# Fitting a minibinder to a bacterial HEPN domain

The site on this bacterial HEPN domain-containing protein poses a problem of mixed chemistry. Its largely helical surface interleaves glutamates, lysines and histidines with aromatic rings and small side chains, so a binder has to bury surface while finding partners for the polar groups it covers. Nothing here was measured: the structures and all effects on binding were computed.

Target sequence: MKESLQSLIDKASRSLKAAERLLEERDFDFSASRSYYAMFYMAEALLFSKGLSFSKHSAVISAFYEYFVKPGIFPKELHQAFHHAFEQRQEGEYGFTRPFPEEEAQALLQKAKEFVEELKAHLVKGF

Starting binder, 87 residues: MKTSKELLEELKELAKKSGDNYGEVLDFLYDIVPDLTEEDFEEAMKEFLEFLLKNVGEKAASRFISTYEELAAAREIGQKIKAAAAQ

Folding the sequences together gives this model.
């Protein structure tokens, strides 16, 4: 099923709420995962608004940089946060041997909120 | 006018200076890869990995390996954008 623009934005918003609830419940690794997906869905929404879609997470992250960061629409720090969140999801080996740190989950959620807010504001401005 | 070899030497120097700040290395990588042919990209990425293992450490090398698919996609996407702009 193809995602609509609004469906992707809704998924990003729901992912943020889930990440916040999981953080409050001290489920830090699950909170971090939802923080990443909030960024991912919002980036997909942004790319979809340009008629673009990609099958791989890595391509979504790269396309966000090439279409929106390199031309100066968004600061490089947003891409760095997106890459970092994806990196944390990819590094499963040390994740299964020790608890995910609370401070790291808190930081990822804060970055995810900023990311979603900035990209959503850009989409609203373009409507 | 920088060659792939010159860019690789700048990247190596940046990686030694950056320590734990991968963001600068990541930004540099993303900025240069669309300018590389597939052959030059593959050669540069292999040489940079070897450099990281010898001169920086396994943690930096592991982070770079996990970034490879993003960089390959960025190169392809960036070249598509440049080709469209040339019309």
């Amino acid at each position: 099923m193809k995602e609509s623009l609004q469906s992707l934005i809704d998924k990003a918003s729901r992912s943020l709420k889930a990440a916040e609830r999981l953080l409050e419940e001290r489920d830090f690794d699950f909170s971090a995962s939802r923080s990443y997906y909030a960024m991912f869905y919002m980036a997909e929404a942004l790319l979809f608004s340009k008629g673009l879609s990609f099958s791989k997470h890595s391509a979504v992250i790269s396309a966000f940089y090439e279409y929106f960061v390199k031309p100066g629409i968004f600061p490089k720090e947003l891409h760095q946060a997106f890459h970092h969140a994806f990196e944390q999801r990819q590094e499963g080996e040390y994740g299964f041997t020790r608890p995910f740190p609370e401070e790291e989950a808190q930081a990822l959620l804060q970055k995810a909120k900023e990311f979603v807010e900035e990209l959503k504001a850009h989409l609203v401005k373009g409507f | 006018m920088k060659t792939s070899k010159e860019l690789l030497e700048e990247l190596k120097e940046l990686a030694k200076k950056s320590g734990d700040n991968y963001g600068e290395v990541l930004d540099f990588l993303y900025d240069i890869v669309p300018d590389l042919t597939e052959e030059d990209f593959e050669e540069a990425m292999k040489e940079f990995l070897e450099f990281l293992l010898k001169n920086v450490g396994e943690k930096a090398a592991s982070r770079f390996i996990s970034t490879y698919e993003e960089l390959a996609a960025a190169r392809e996407i960036g070249q598509k954008i440049k080709a469209a702009a040339a019309q």

The starting binder met the target through helices 2 and 4. At each step, a script edited the best design so far, the incumbent, and the variant was compared with it.

## 1. Binder positions 81 and 84

Editing isoleucine 81 to lysine and alanine 84 to arginine, both in helix 4, lowered predicted affinity. Lys81 kept the isoleucine's packing on target Glu66 and Tyr67 and added a salt bridge to Glu66, while Arg84 only grazed the target. However, binder Tyr30 lost hydrogen bonds to target Lys70 and His79, and binder Ala74 left Glu66. Those losses may have outweighed the new bridge. Neither edit was kept.

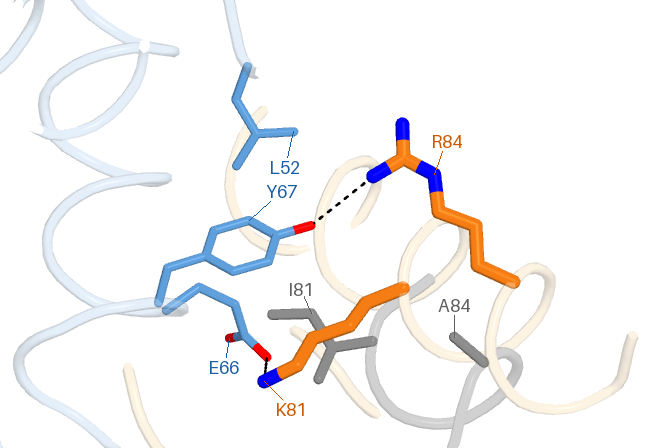
Isoleucine 81 to lysine and alanine 84 to arginine beside target Leu52, Glu66 and Tyr67, with old side chains gray, new ones orange and target residues blue. Here and below, any dashes link polar atoms that lie close in one sampled model; the text follows the consensus of the predictions, so the two can differ.

## 2. Binder positions 1 and 23

With methionine 1 to proline and glycine 23 to aspartate, the design was predicted to bind better. Position 1, in a loop, had no lasting target contact in either form. In helix 2, Asp23 packed against target Gln80, which glycine had only brushed. That makes Asp23 the likelier contributor, though it was not tested alone. Both edits were carried forward.

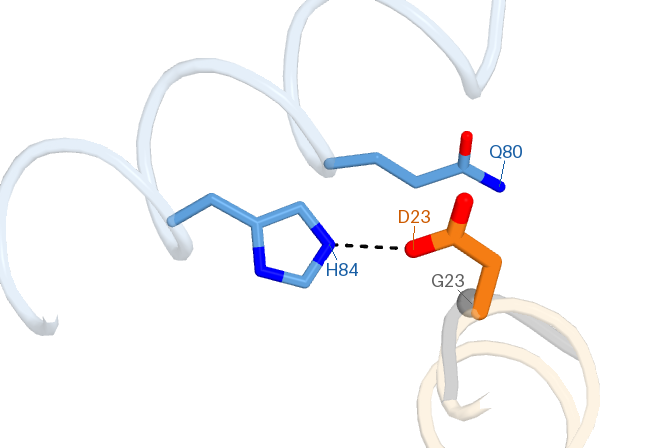
Glycine 23 to aspartate, with target Gln80 and His84.

## 3. Binder positions 34 and 78

Proline 34 to arginine and glycine 78 to tyrosine gave a fall in predicted affinity. At the periphery of the interface, Arg34 in helix 2 formed a salt bridge with target Glu66 but also lay against the like-charged target Lys70. Tyr78 in helix 4, like the glycine, hardly reached Glu66. Lys70 gained a salt bridge to binder Asp31 and lost its backbone hydrogen bond with binder Tyr30. Repulsion may have offset the gains, and the incumbent stayed.

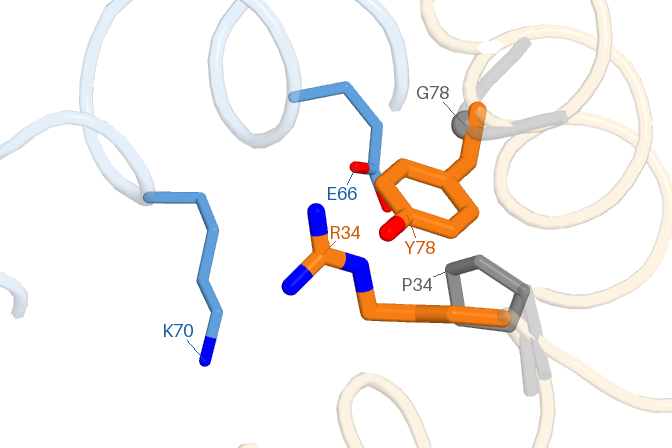
Proline 34 to arginine and glycine 78 to tyrosine, with target Glu66 and Lys70.

## 4. Binder positions 23 and 31

The variant with aspartate 23 to threonine and aspartate 31 to tryptophan was predicted to bind worse. Thr23 still rested on target Gln80. Asp31, in helix 2, had made a hydrogen bond to target Tyr65 and a salt bridge to target Lys76, and tryptophan exchanged both for packing on target Lys70. Losing a well-partnered carboxylate was the probable cost. The variant was dropped.

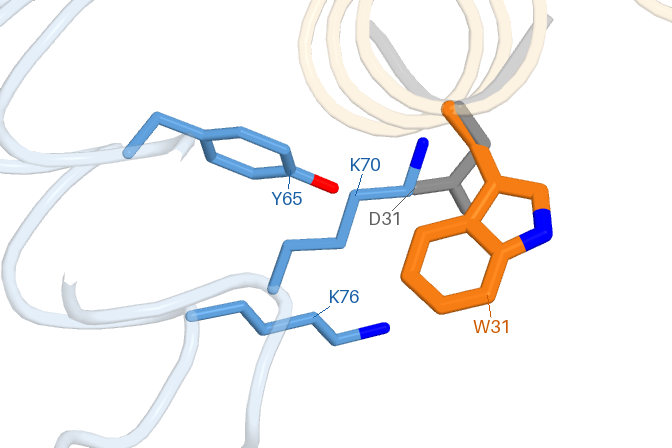
Aspartate 31 to tryptophan, with target Tyr65, Lys70 and Lys76.

## 5. Binder positions 67 and 78

Predicted affinity fell with threonine 67 to leucine and glycine 78 to tyrosine. In helix 4, Thr67 had packed on target His83, which the larger leucine only skimmed. Tyr78 now lay against target Glu66 and Lys70, but the added contact brought no net benefit. Neither edit was retained.

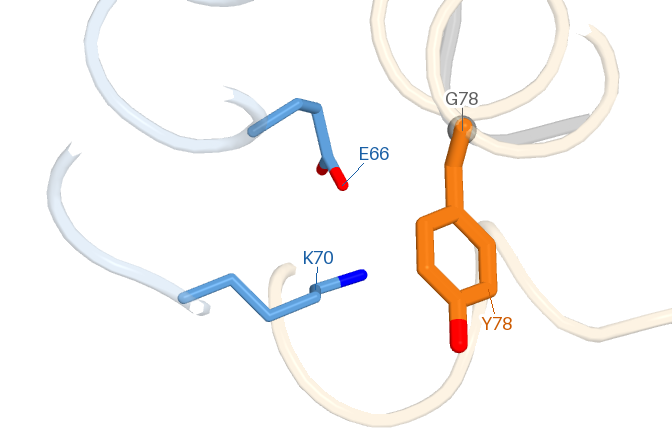
Glycine 78 to tyrosine, with target Glu66 and Lys70.

## 6. Binder positions 26 and 74

Leucine 26 to glycine and alanine 74 to glycine made predicted binding far worse. The variant could not be placed reliably on the target, so its contacts are unknown. Leu26 had covered target His79 and His83, and Ala74 had sat against target Glu66. Glycine removes such packing and tends to destabilize helices, so both binding helices may have suffered. The incumbent stood.

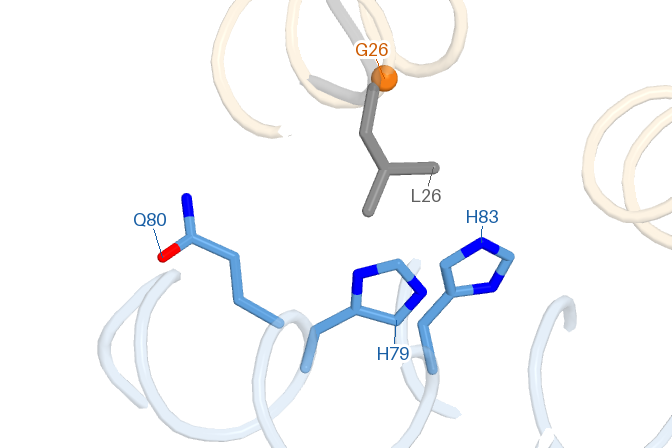
Leucine 26 to glycine, with target His79, Gln80 and His83.

## 7. Binder positions 31 and 63

A large fall in predicted affinity followed aspartate 31 to phenylalanine and arginine 63 to lysine. Phe31 gave up the bonds to target Tyr65 and Lys76 and scarcely met target Lys70. In helix 4, Lys63 lost the arginine's packing and salt bridge with target Glu87, perhaps through its shorter reach. Binder Asp27 picked up a salt bridge to Lys76, evidently too little compensation, and both edits were discarded.

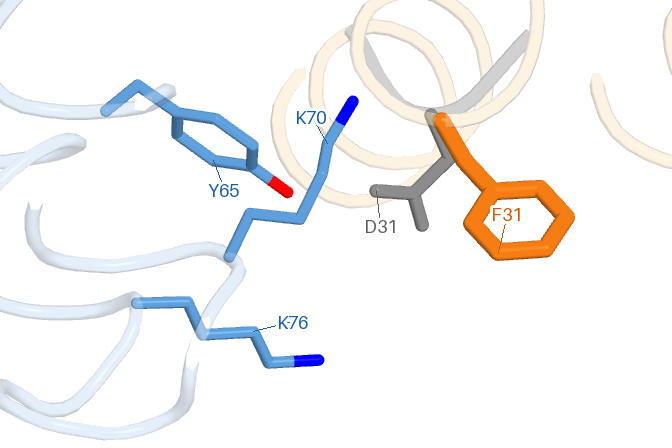
Aspartate 31 to phenylalanine, with target Tyr65, Lys70 and Lys76.

## 8. Binder positions 66 and 77

With serine 66 to histidine and isoleucine 77 to tyrosine, both in helix 4, the design was predicted to bind much worse. Position 66 remained marginal. Ile77 had nestled among target Phe54, Ser62, Ala63, Glu66 and Tyr67. Tyrosine reached target Ala59 but lost Tyr67, and binder Ala73 came off Ala59. The ring may have been too bulky for this patch. The incumbent was unchanged.

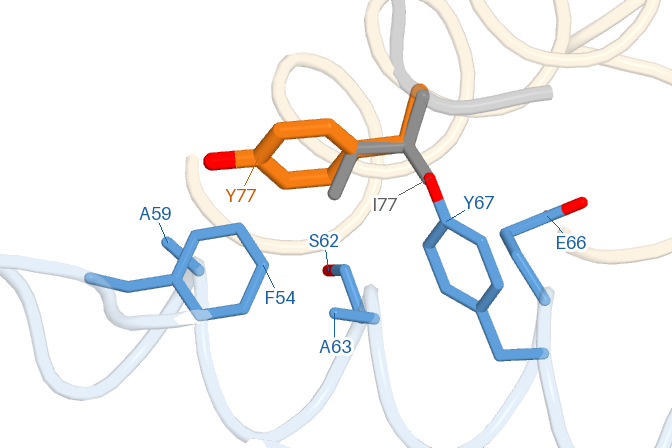
Isoleucine 77 to tyrosine, with target Phe54, Ala59, Ser62, Ala63, Glu66 and Tyr67.

## 9. Binder positions 23 and 69

Aspartate 23 to lysine and glutamate 69 to tyrosine sharply lowered predicted affinity. The contacts do not explain this: position 23 still packed on target Gln80, and position 69, in helix 4, still only grazed target Ser58. Removing two negative charges and adding a positive one may have mattered. Neither edit was kept.

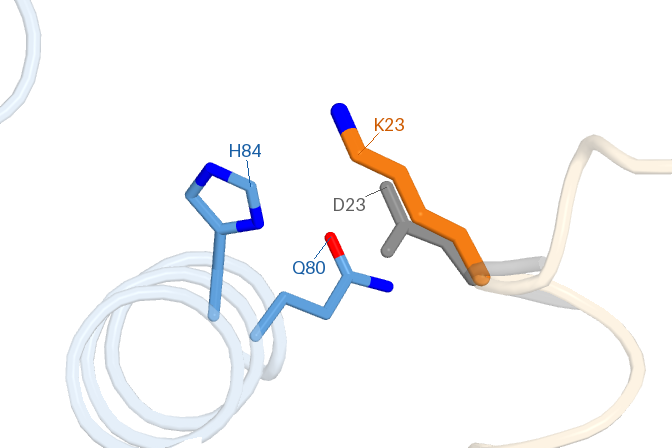
Aspartate 23 to lysine, with target Gln80 and His84.

## 10. Binder positions 27 and 30

Predicted affinity dropped steeply with aspartate 27 to asparagine and tyrosine 30 to threonine, both in helix 2. Asn27 preserved the hydrogen bond to target Gln80 but left target Lys76. Tyr30 had packed on target Ser62, Tyr65 and His79 and made hydrogen bonds to Ser62, His79 and, through backbone, Lys70. Threonine retained only the Tyr65 packing, probably being too short to span the rest. Binder Glu70 gained a hydrogen bond to His79, but the variant was dropped.

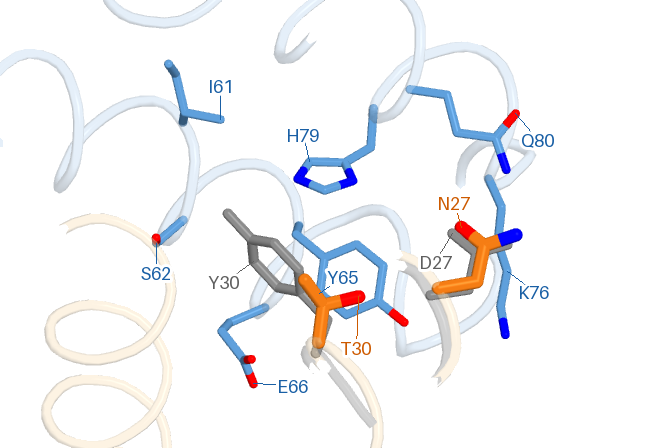
Tyrosine 30 to threonine and aspartate 27 to asparagine, with target Ser62, Tyr65, Lys76, His79 and Gln80.

## 11. Binder positions 70 and 81

Glutamate 70 to methionine and isoleucine 81 to arginine produced a design predicted to bind worse. In helix 4, Met70 kept the packing on target Ser58, Ile61 and His83 and added Phe86, but lost the glutamate's hydrogen bond to His83. Arg81 gained a salt bridge and a backbone hydrogen bond to target Glu66. Meanwhile binder Tyr30 lost its hydrogen bonds to target Ser62 and Lys70. The new contacts apparently did not repay those lost, and the incumbent stayed.

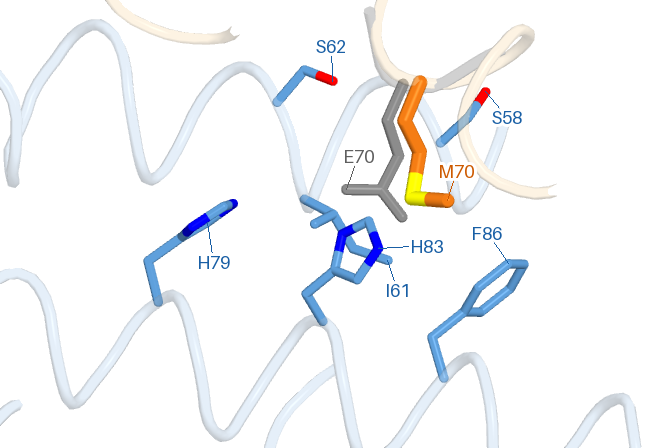
Glutamate 70 to methionine, with target Ser58, Ile61, Ser62, His79, His83 and Phe86.

## 12. Binder positions 47 and 53

With glutamate 47 to leucine and leucine 53 to lysine, predicted affinity rose. Both lie in helix 3 and had no lasting target contact before or after. Elsewhere, binder Tyr22 in helix 2 gained packing on target His83 and His84 and a hydrogen bond to His83, while binder Leu26 left target His79 and binder Ala73 left target Ala59. The edits may have shifted how the binder's helices sat together. Both entered the incumbent.

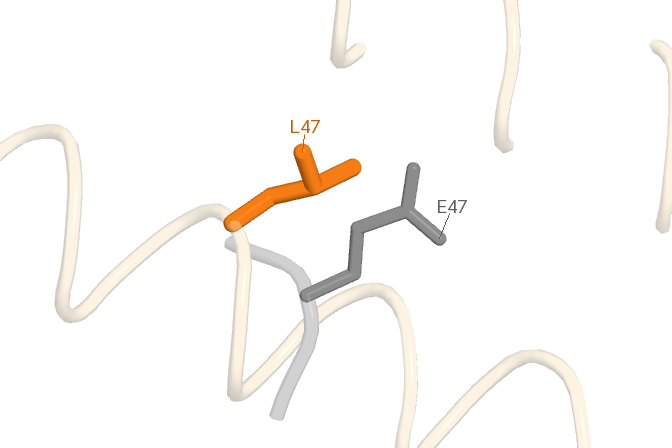
Glutamate 47 to leucine, with the old binder laid onto the new pose and no target residue close enough to draw.

## 13. Binder positions 27 and 81

Aspartate 27 to threonine and isoleucine 81 to lysine left predicted affinity about level. Thr27 kept the contacts with target Lys76 and Gln80 and added packing on Tyr65, suggesting that a charge was not essential here. Lys81 formed a salt bridge and a backbone hydrogen bond with target Glu66. As in steps 1 and 11, binder Ala74 lost its packing on Glu66. With no clear gain, the incumbent stood.

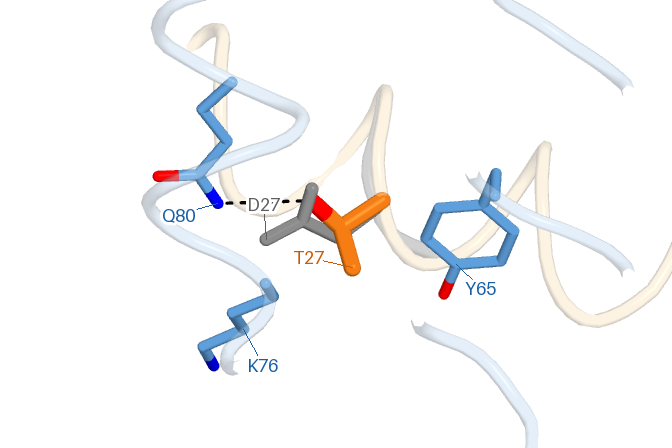
Aspartate 27 to threonine, with target Tyr65, Lys76 and Gln80.

## 14. Binder positions 22 and 77

Tyrosine 22 to leucine and isoleucine 77 to glutamine were together predicted to bind far worse. No dependable binding mode emerged. Leucine cannot supply the hydrogen bond that Tyr22 made to target His83, and glutamine would bring an amide to the patch around target Phe54 and Tyr67. Either could have been damaging, and both were discarded.

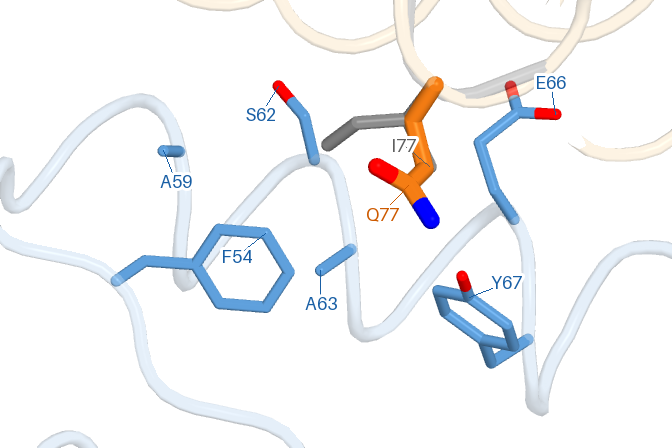
Isoleucine 77 to glutamine, laid onto the earlier design's pose, with target Phe54, Ala59, Ser62, Ala63, Glu66 and Tyr67.

## 15. Binder positions 66 and 74

Serine 66 to arginine and alanine 74 to lysine brought a steep fall in predicted affinity. The variant's placement was too uncertain to read contacts from. Ser66 had lightly touched target Phe86, Glu87 and Gln90, and Ala74 had packed on target Glu66. Despite the nearby acids, there may have been no room for long basic side chains. Neither edit was kept.

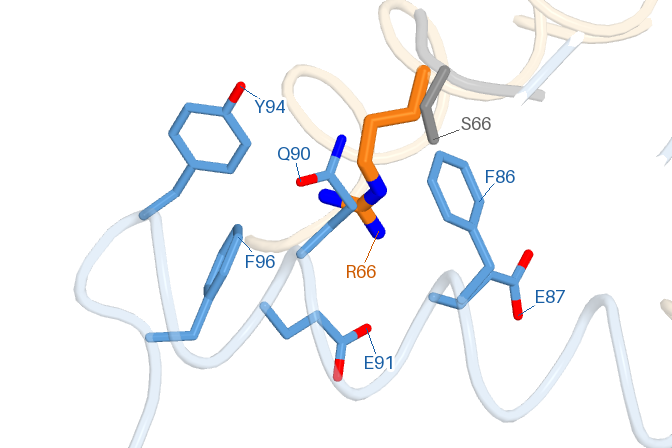
Serine 66 to arginine, with target Phe86, Glu87, Gln90, Glu91, Tyr94 and Phe96.

## 16. Binder positions 26 and 77

Predicted binding worsened with leucine 26 to valine and isoleucine 77 to threonine. Val26 hardly reached target His83, and binder Tyr22 shifted its packing from His83 to target Glu87. Thr77 held target Glu66 and Tyr67 but lost Phe54, Ser62 and Ala63. Both side chains were probably too small for their places, and the incumbent remained.

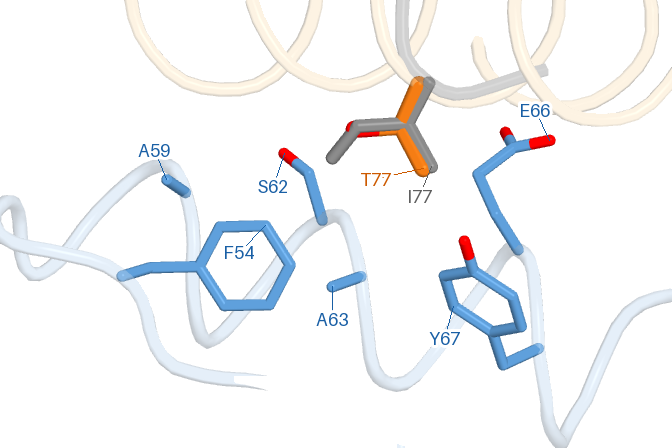
Isoleucine 77 to threonine, with target Phe54, Ala59, Ser62, Ala63, Glu66 and Tyr67.

## The resulting design

The best design came from step 12 and carried methionine 1 to proline, glycine 23 to aspartate, glutamate 47 to leucine and leucine 53 to lysine. It was predicted to bind far better than the start, with a confidently modelled interface.

Final sequence: PKTSKELLEELKELAKKSGDNYDEVLDFLYDIVPDLTEEDFEEAMKLFLEFLKKNVGEKAASRFISTYEELAAAREIGQKIKAAAAQ

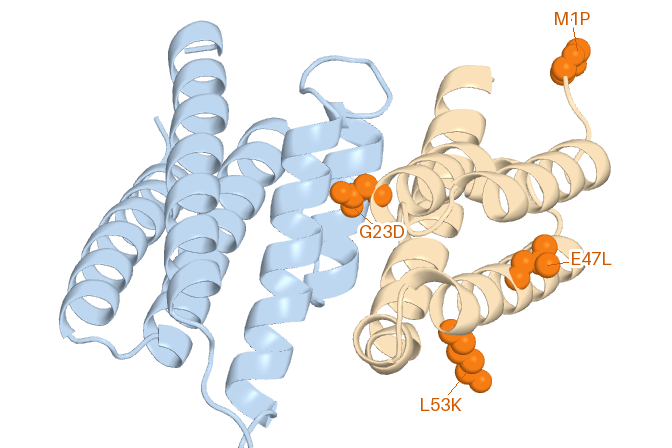
The whole final complex, with the target pale blue, the binder pale orange and side chains that differ from the start as orange spheres.

## What the target wants

Because edits came in pairs, the preferences at single positions are inferences. On binder helix 2, the predictions favored tyrosines that both pack and hydrogen-bond: Tyr22 at target His83 and His84, and Tyr30 across target Ser62, Tyr65 and His79. They also favored Leu26 on target His83, Asp23 at target Gln80 and His84, and Asp31 paired with target Tyr65 and Lys76. Position 27 accepted aspartate or, alongside Lys81, threonine.

On helix 4, they favored a medium-sized hydrophobe, Ile77, in the patch by target Phe54 and Tyr67, with Ile81 beside it and small side chains at 66, 74 and 78. Binder Glu70 and Thr67 supplied polar packing on target His83, and binder Lys59 and Arg63 ended up paired with target Glu91. Helix 3 deserves attention too, since edits away from the interface raised predicted affinity.

The predictions weighed against aromatics at binder position 31, shortening positions 26 or 30, larger or more polar residues at 77, and glycine in place of helical packing residues. Adding a positive charge near target Glu66 never gave a net predicted gain, even when the salt bridge formed.